# Mutating a minibinder against a DUF3303 domain-containing protein

The target was a DUF3303 domain-containing protein.

Target sequence: MPKFYVTWQLNPQWTPATPEERVKLWLSLLEMVKPDIKAGKAKDWGCVPGEACGYTIREDASEVELFTALLRWMPYVNFQVKPILTVEQTEESIKKAVAAAQAK

Starting minibinder sequence: SRAMQRRMEELLAEARGLLAKMEVIKAKPERTKAEEAEFERLDDEQHAVLLEFYWIVQGAPSLSPKEEEIFKEFKRVSLKAPPLAAQ

The predicted pose of the binder on its target:
């Protein structure tokens, strides 16, 4: 299952001006995170205290499925996505590259 | 452009209509399963309207003063009915 390192930030253009509305928005957005954690799609999730940003480690079958899931938070949240490998996958990729370079 | 302004105005009107329908259901002290399903359908529709509006704004190099006014009003309307968490 592909893994993704995702960072997120509240979108300032869509963040409410009043504290009460900001709390309502936060709680609504967080409720959508909980099912993804339960389903194992969000393997880790974190919010930086005092900042409107954080990260999540995602497992989704493809970039399309990941983006479809992330649309649920837009436009309130901006995302950056990087595919990542496990230690084992990184090792395998290096070994394959060495083998390919030695083949003639 | 005038086509972009007209589309933003259409989306604002649609968002207001969806909000009004959702508020009617939300105001009920007890809701049937059919009413809960209709609310979820309306919420999905509202989110689609929200995303189209967002992509228009993100795709525009600049907004005219009128478009800025529409954008401000659209944000105000949309924040009154944020997405509900799934159960």

All structures and outcomes here came from a structure prediction model, and binding was never measured.

## Mutant 1: P82L

P82L, in binder helix 3, scored far above the starting design and became the running best. Proline had only grazed target S28, whereas leucine packed against both S28 and Y76. Nearby, binder S78 gained a hydrogen bond to target Y76, binder L50 and L79 left that tyrosine, and L79 settled onto target E21 and L25. Leucine's longer reach and better fit to a helical backbone probably both contributed.

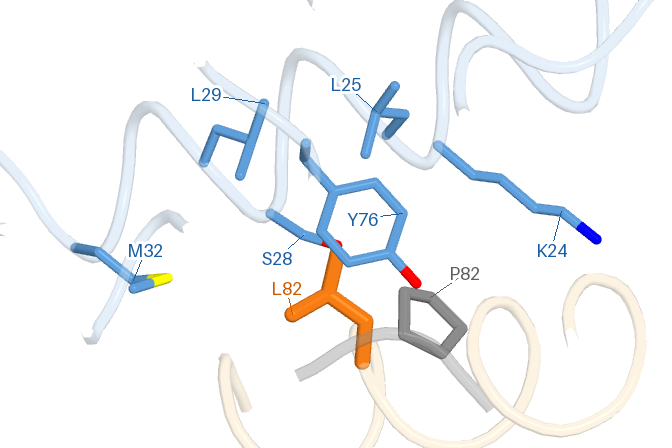
P82L, with the old side chain in gray, the new one in orange, and target residues including L25, S28 and Y76 in blue. The close-ups each come from a single predicted structure, whose polar contacts are dashed; only those that persist from model to model count as bonds in the text.

## Mutant 2: M4R/A34E

M4R/A34E scored about level with the running best and was not kept. Neither position 4 in binder helix 1 nor position 34 in helix 2 had a lasting contact with the target, before or after, which likely explains why the new charges mattered little.

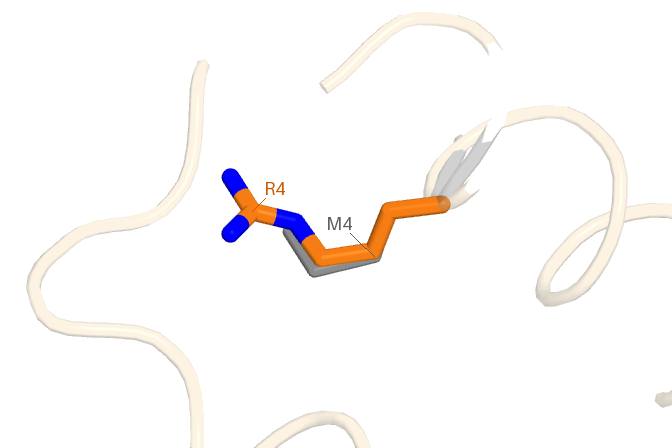
M4R, with no target residue near enough to be drawn.

## Mutant 3: S78A

S78A was predicted to be harmless, but brought no gain and was set aside. The serine in binder helix 3 had hydrogen-bonded to target Y76, while alanine, lacking the hydroxyl, only brushed it. Either that bond was worth little or alanine's preference for helices made up for it.

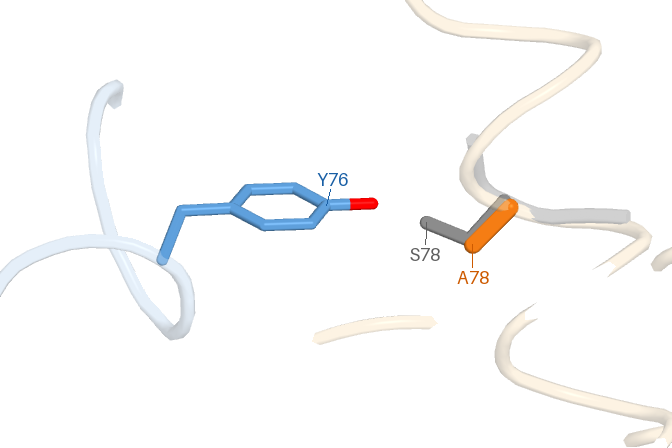
S78A beside target Y76.

## Mutant 4: F71Y

With F71Y, the modelled interaction stayed about as strong, and the running best stood. Phenylalanine in binder helix 3 had rested against target Q13 and W14; tyrosine kept the W14 packing and added a hydrogen bond to it. Binder L50 and L79 returned to target Y76, while binder S78 lost its bond there and L79 left target E21 and L25. The gains and losses may have cancelled.

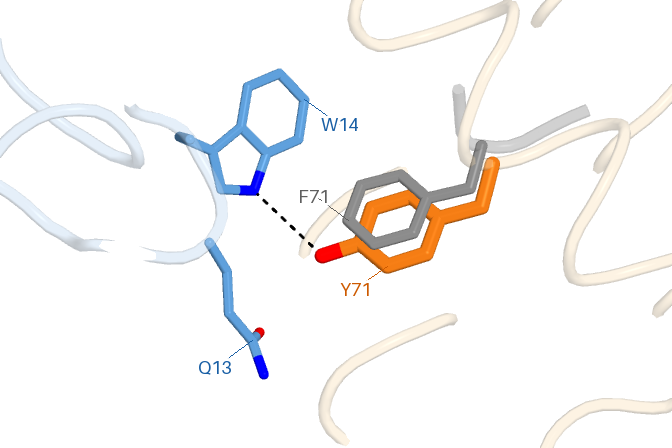
F71Y with target Q13 and W14.

## Mutant 5: H47Q/A86K

H47Q/A86K underperformed the running best in silico and was dropped. H47, in binder helix 2, had hydrogen-bonded to the backbone of target L71 and M74 and leaned on R72. Glutamine, though also polar, held none of these contacts. In helix 3, binder A86 had touched target S28; lysine instead reached target E31 and M32 and came near the like charge of R72. Either the lost bonds or repulsion could have been responsible.

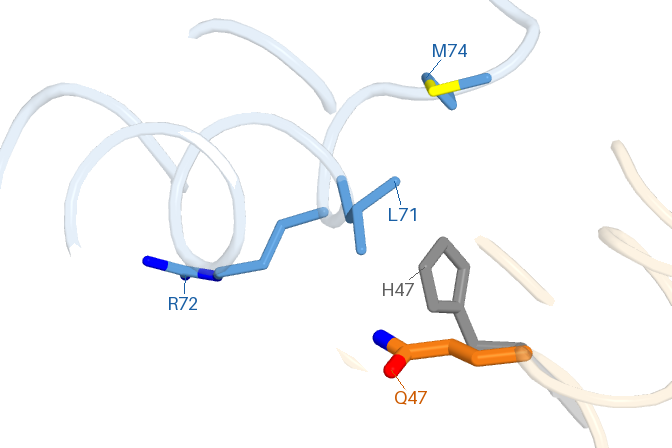
H47Q with target L71, R72 and M74.

## Mutant 6: Y54H/K80A

Y54H/K80A outperformed the running best in silico, and both mutations were carried forward with P82L. Tyrosine in binder helix 2 had lain against target W14, M74 and P75. The smaller histidine gave up M74, kept the other two and hydrogen-bonded to W14. In helix 3, binder K80 had made no persistent contact, and alanine only skimmed target K24. The new hydrogen bond was a plausible source of the gain, although the two mutations were not separated.

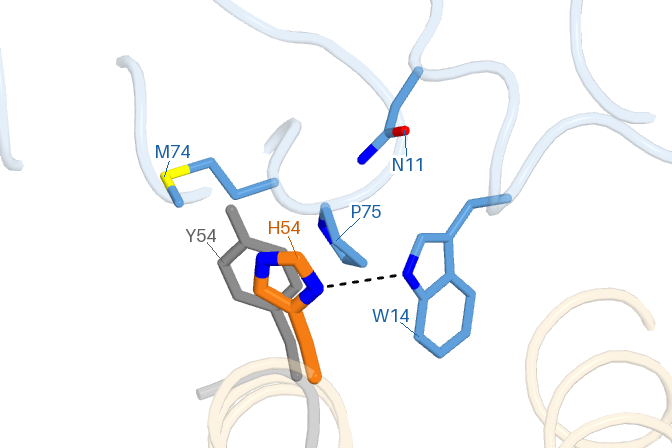
Y54H among target N11, W14, M74 and P75.

## Mutant 7: F71Y/F74A

The modelled interaction got much weaker with F71Y/F74A, and neither mutation was kept. In binder helix 3, Y71 retained the packing on target Q13 and W14 and hydrogen-bonded to both, but A74 could not reach W14 as phenylalanine had. Binder F53 also lost target W14, and binder L79 lost target E21 and L25. Since F71Y alone had been neutral on the previous running best, suspicion fell mainly on the missing ring at position 74.

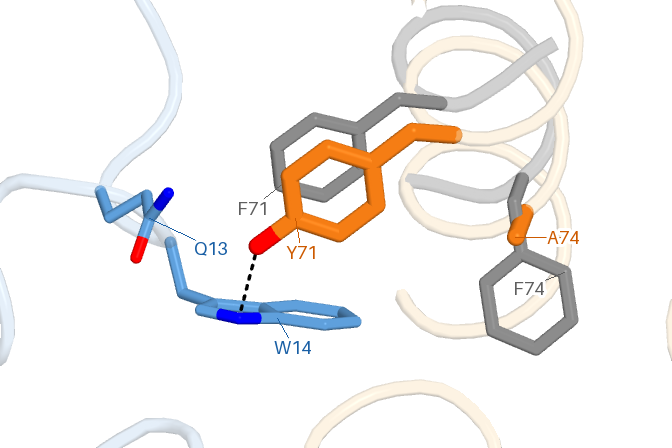
F71Y/F74A next to target Q13 and W14.

## Mutant 8: G59A

G59A, in binder helix 2, scored about the same as the running best and was not adopted. Neither glycine nor alanine engaged the target. Farther away, binder L79 gained packing and a backbone hydrogen bond with target K24, and binder L82 reached target L25, without any predicted benefit.

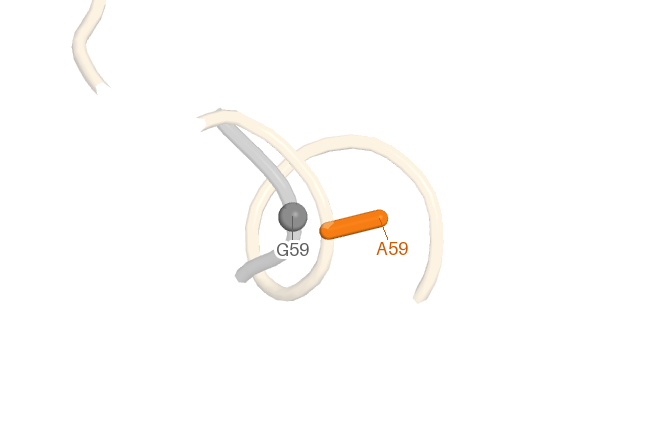
G59A, with no target residue within drawing range.

## Mutant 9: H54V/Q87K

H54V/Q87K scored far below the running best and was discarded. Valine still packed against target W14 and P75, but its side chain could not replace the histidine's hydrogen bond to W14. Binder L51 also lost target M74, and binder F53 lost target W14. Position 87, at the binder's tail, stayed clear of the target as either residue. H54V was therefore the likelier cause, perhaps also because β-branched valine suits helices poorly.

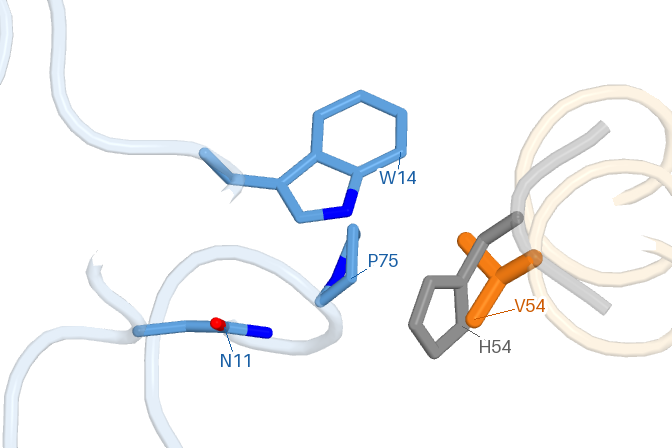
H54V with target N11, W14 and P75.

## Mutant 10: R76K

R76K was predicted to be harmless, and the running best was unchanged. The swap preserved a positive charge in binder helix 3, and neither side chain made a stable target contact, so there was apparently little to disturb.

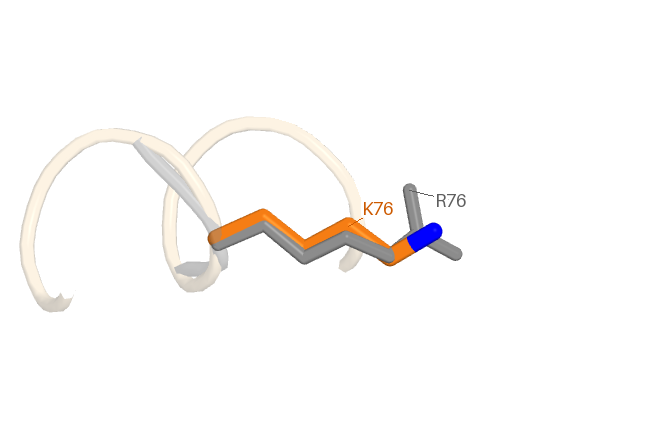
R76K, with no target residue close enough to show.

## Mutant 11: W55F

W55F performed on a par with the running best in silico and was not retained. Tryptophan in binder helix 2 had only just reached target M74, and the smaller phenylalanine packed against it more fully. Neighbouring binder H54, however, stopped packing against target W14, possibly offsetting that gain.

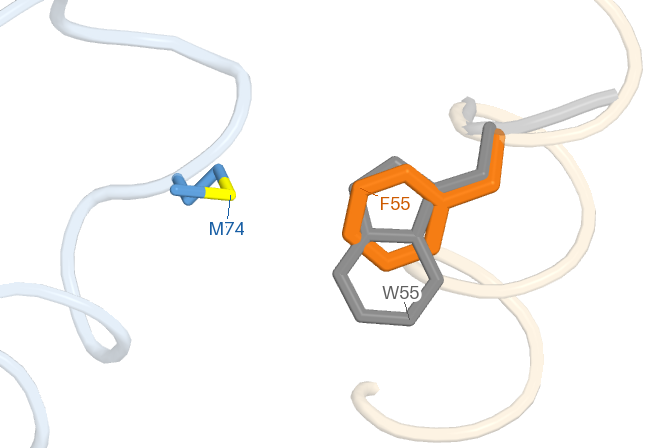
W55F beside target M74.

## Mutant 12: L50F

L50F was predicted to be very harmful and was rejected. Leucine in binder helix 2 had nestled against target W14 and P75. Phenylalanine, despite its size, made only glancing contact with target P75 and Y76, and binder H54 lost its packing on target W14. The site seemed to depend on shape as well as hydrophobicity, with a flat, rigid ring unable to sit where leucine had.

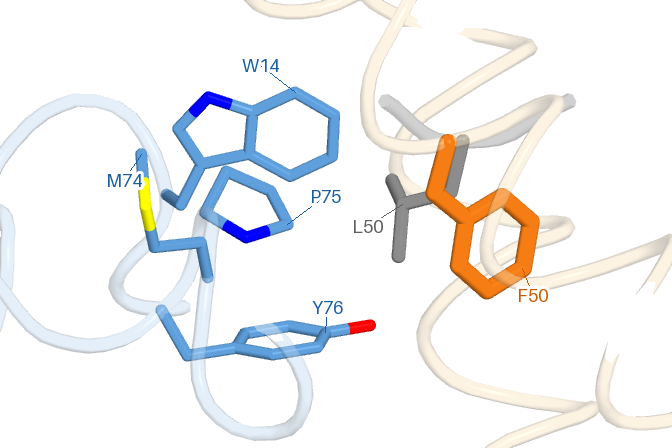
L50F among target W14, M74, P75 and Y76.

## Mutant 13: H47F

H47F weakened the modelled interaction, so histidine stayed. Phenylalanine lay against target L71 and R72 but had no ring nitrogens to bond with the backbone of target L71 and M74. Binder L51, H54 and L79 also lost packing with target M74, W14 and P16, respectively. Together with mutant 5, this suggested that the position needed polar atoms held in histidine's particular geometry.

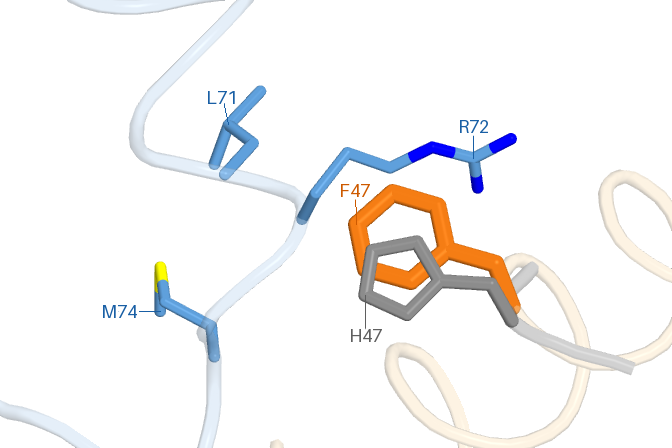
H47F facing target L71, R72 and M74.

## Mutant 14: P83T

P83T was predicted to be helpful and joined Y54H/K80A/P82L in the running best. Proline in binder helix 3 had packed against target K24, whereas threonine only brushed K24 and S28, and binder L79 lost target P16. The contacts did not explain the gain. Removing a proline, which lacks the backbone NH used in helical hydrogen bonds, may have relaxed the end of the helix.

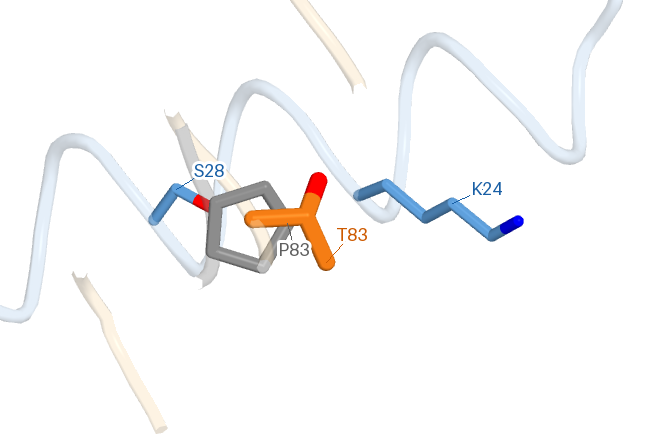
P83T near target K24 and S28.

## Mutant 15: H47W/L79Q

H47W/L79Q underperformed the running best by a wide margin in silico and was dropped. Tryptophan packed against target L71 and R72 without histidine's bonds to the backbone. At binder position 79, glutamine traded leucine's packing on target E21 and L25 for hydrogen bonds to the side chain and backbone of E21, plus a backbone bond with target Y76. The new bonds apparently did not repay the losses, though each mutation's share remained unknown.

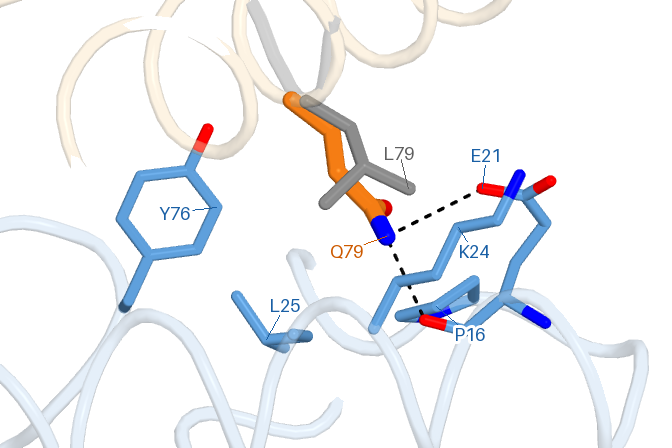
L79Q with target P16, E21, K24, L25 and Y76.

## Mutant 16: F74S

F74S scored below the running best and was not kept. The phenylalanine in binder helix 3 had packed against target W14, which the small, polar serine scarcely reached. No other contact changed, pointing to a need for nonpolar bulk against the target's indole ring.

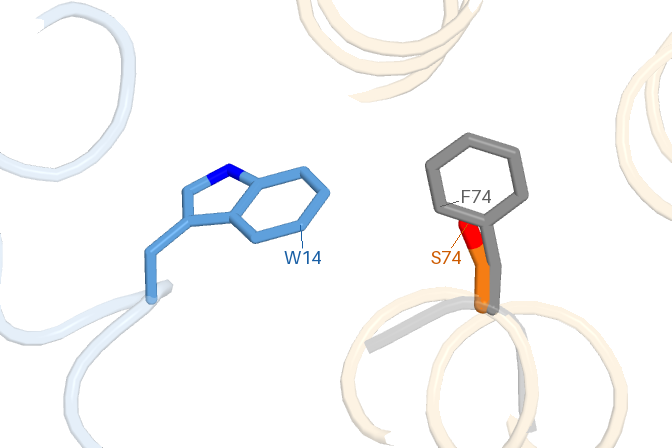
F74S beside target W14.

## Mutant 17: D43Y

D43Y left the modelled interaction about unchanged and was not carried forward. Aspartate in binder helix 2 had formed a salt bridge with target R72, while tyrosine found no lasting partner. The bridge seemed dispensable, perhaps because neighbouring binder D44 could also pair with that arginine.

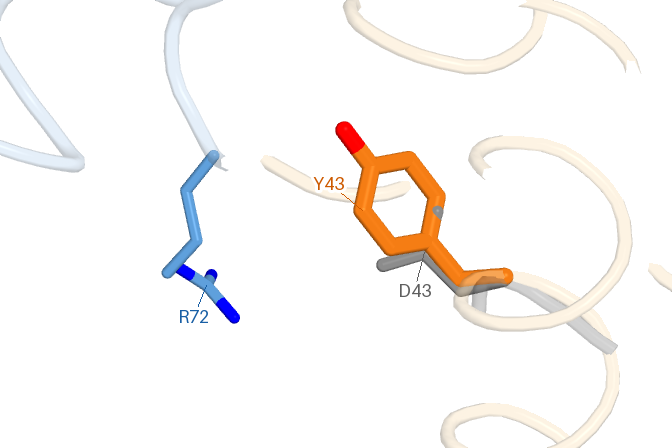
D43Y near target R72.

## Mutant 18: A80K/L82P

A80K/L82P, which restored two starting residues, scored far below the running best and was discarded. Lysine merely grazed target K24, and proline lost leucine's packing on target S28 and Y76. Binder S78 lost its bond to target Y76 and binder A86 left target S28; new contacts from binder L50 and L79 did not appear to compensate. Given mutant 1, the return of proline was probably the main cause.

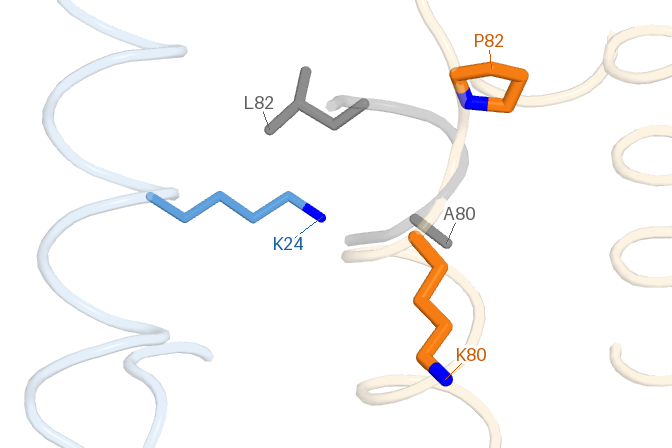
A80K/L82P near target K24, with the old binder superimposed on the new pose.

## Mutant 19: F74A

F74A was predicted to be harmful, and phenylalanine was retained. Alanine lost the contact with target W14, and its similar outcome to serine suggested that the missing ring mattered more than polarity. The penalty was smaller than for F71Y/F74A, though the running best had changed between those comparisons.

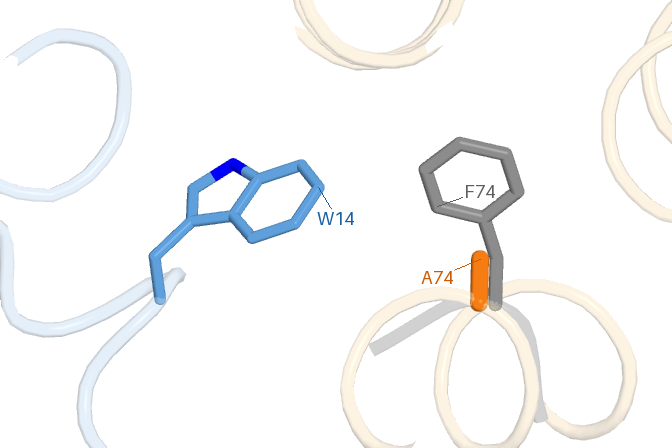
F74A with target W14.

## The final design

The best design overall was mutant 14, which carried Y54H/K80A/P82L/P83T. It scored far above the starting design, and its interface was predicted with confidence.

Final sequence: SRAMQRRMEELLAEARGLLAKMEVIKAKPERTKAEEAEFERLDDEQHAVLLEFHWIVQGAPSLSPKEEEIFKEFKRVSLAALTLAAQ

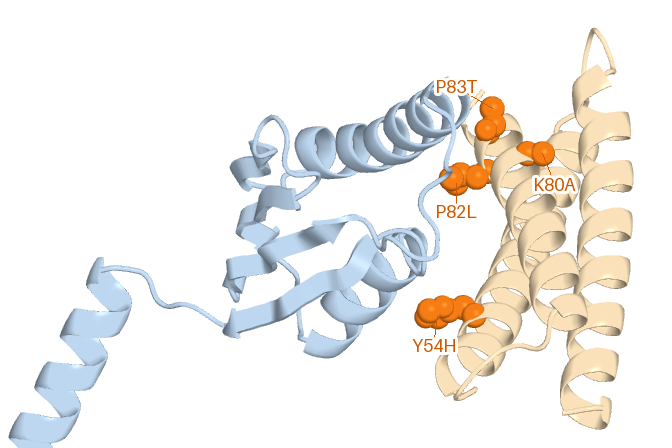
The final complex, with the target in pale blue, the binder in pale orange and the side chains changed from the start as orange spheres.

## What this target wants from a binder

The predictions favored surrounding target W14 with nonpolar side chains from binder L50, F53, F71 and F74. Position 74 preferred its large ring to small residues, and position 50 strongly preferred leucine to phenylalanine. They also favored two histidines: binder H47, bonded to the backbone of target L71 and M74, and binder H54, bonded to target W14, although position 54 was only ever changed in double mutants.

Along binder helix 3, the predictions favored leucine at 82 against target S28 and Y76, threonine over proline at 83, and probably leucine at 79 against target E21 and L25. The salt bridge from binder D43 and the hydrogen bond from binder S78 were each dispensable. The changes to avoid, according to the predictions, were proline at 82 or 83, a small residue at 74, phenylalanine at 50, and replacement of H47 or, less certainly, H54.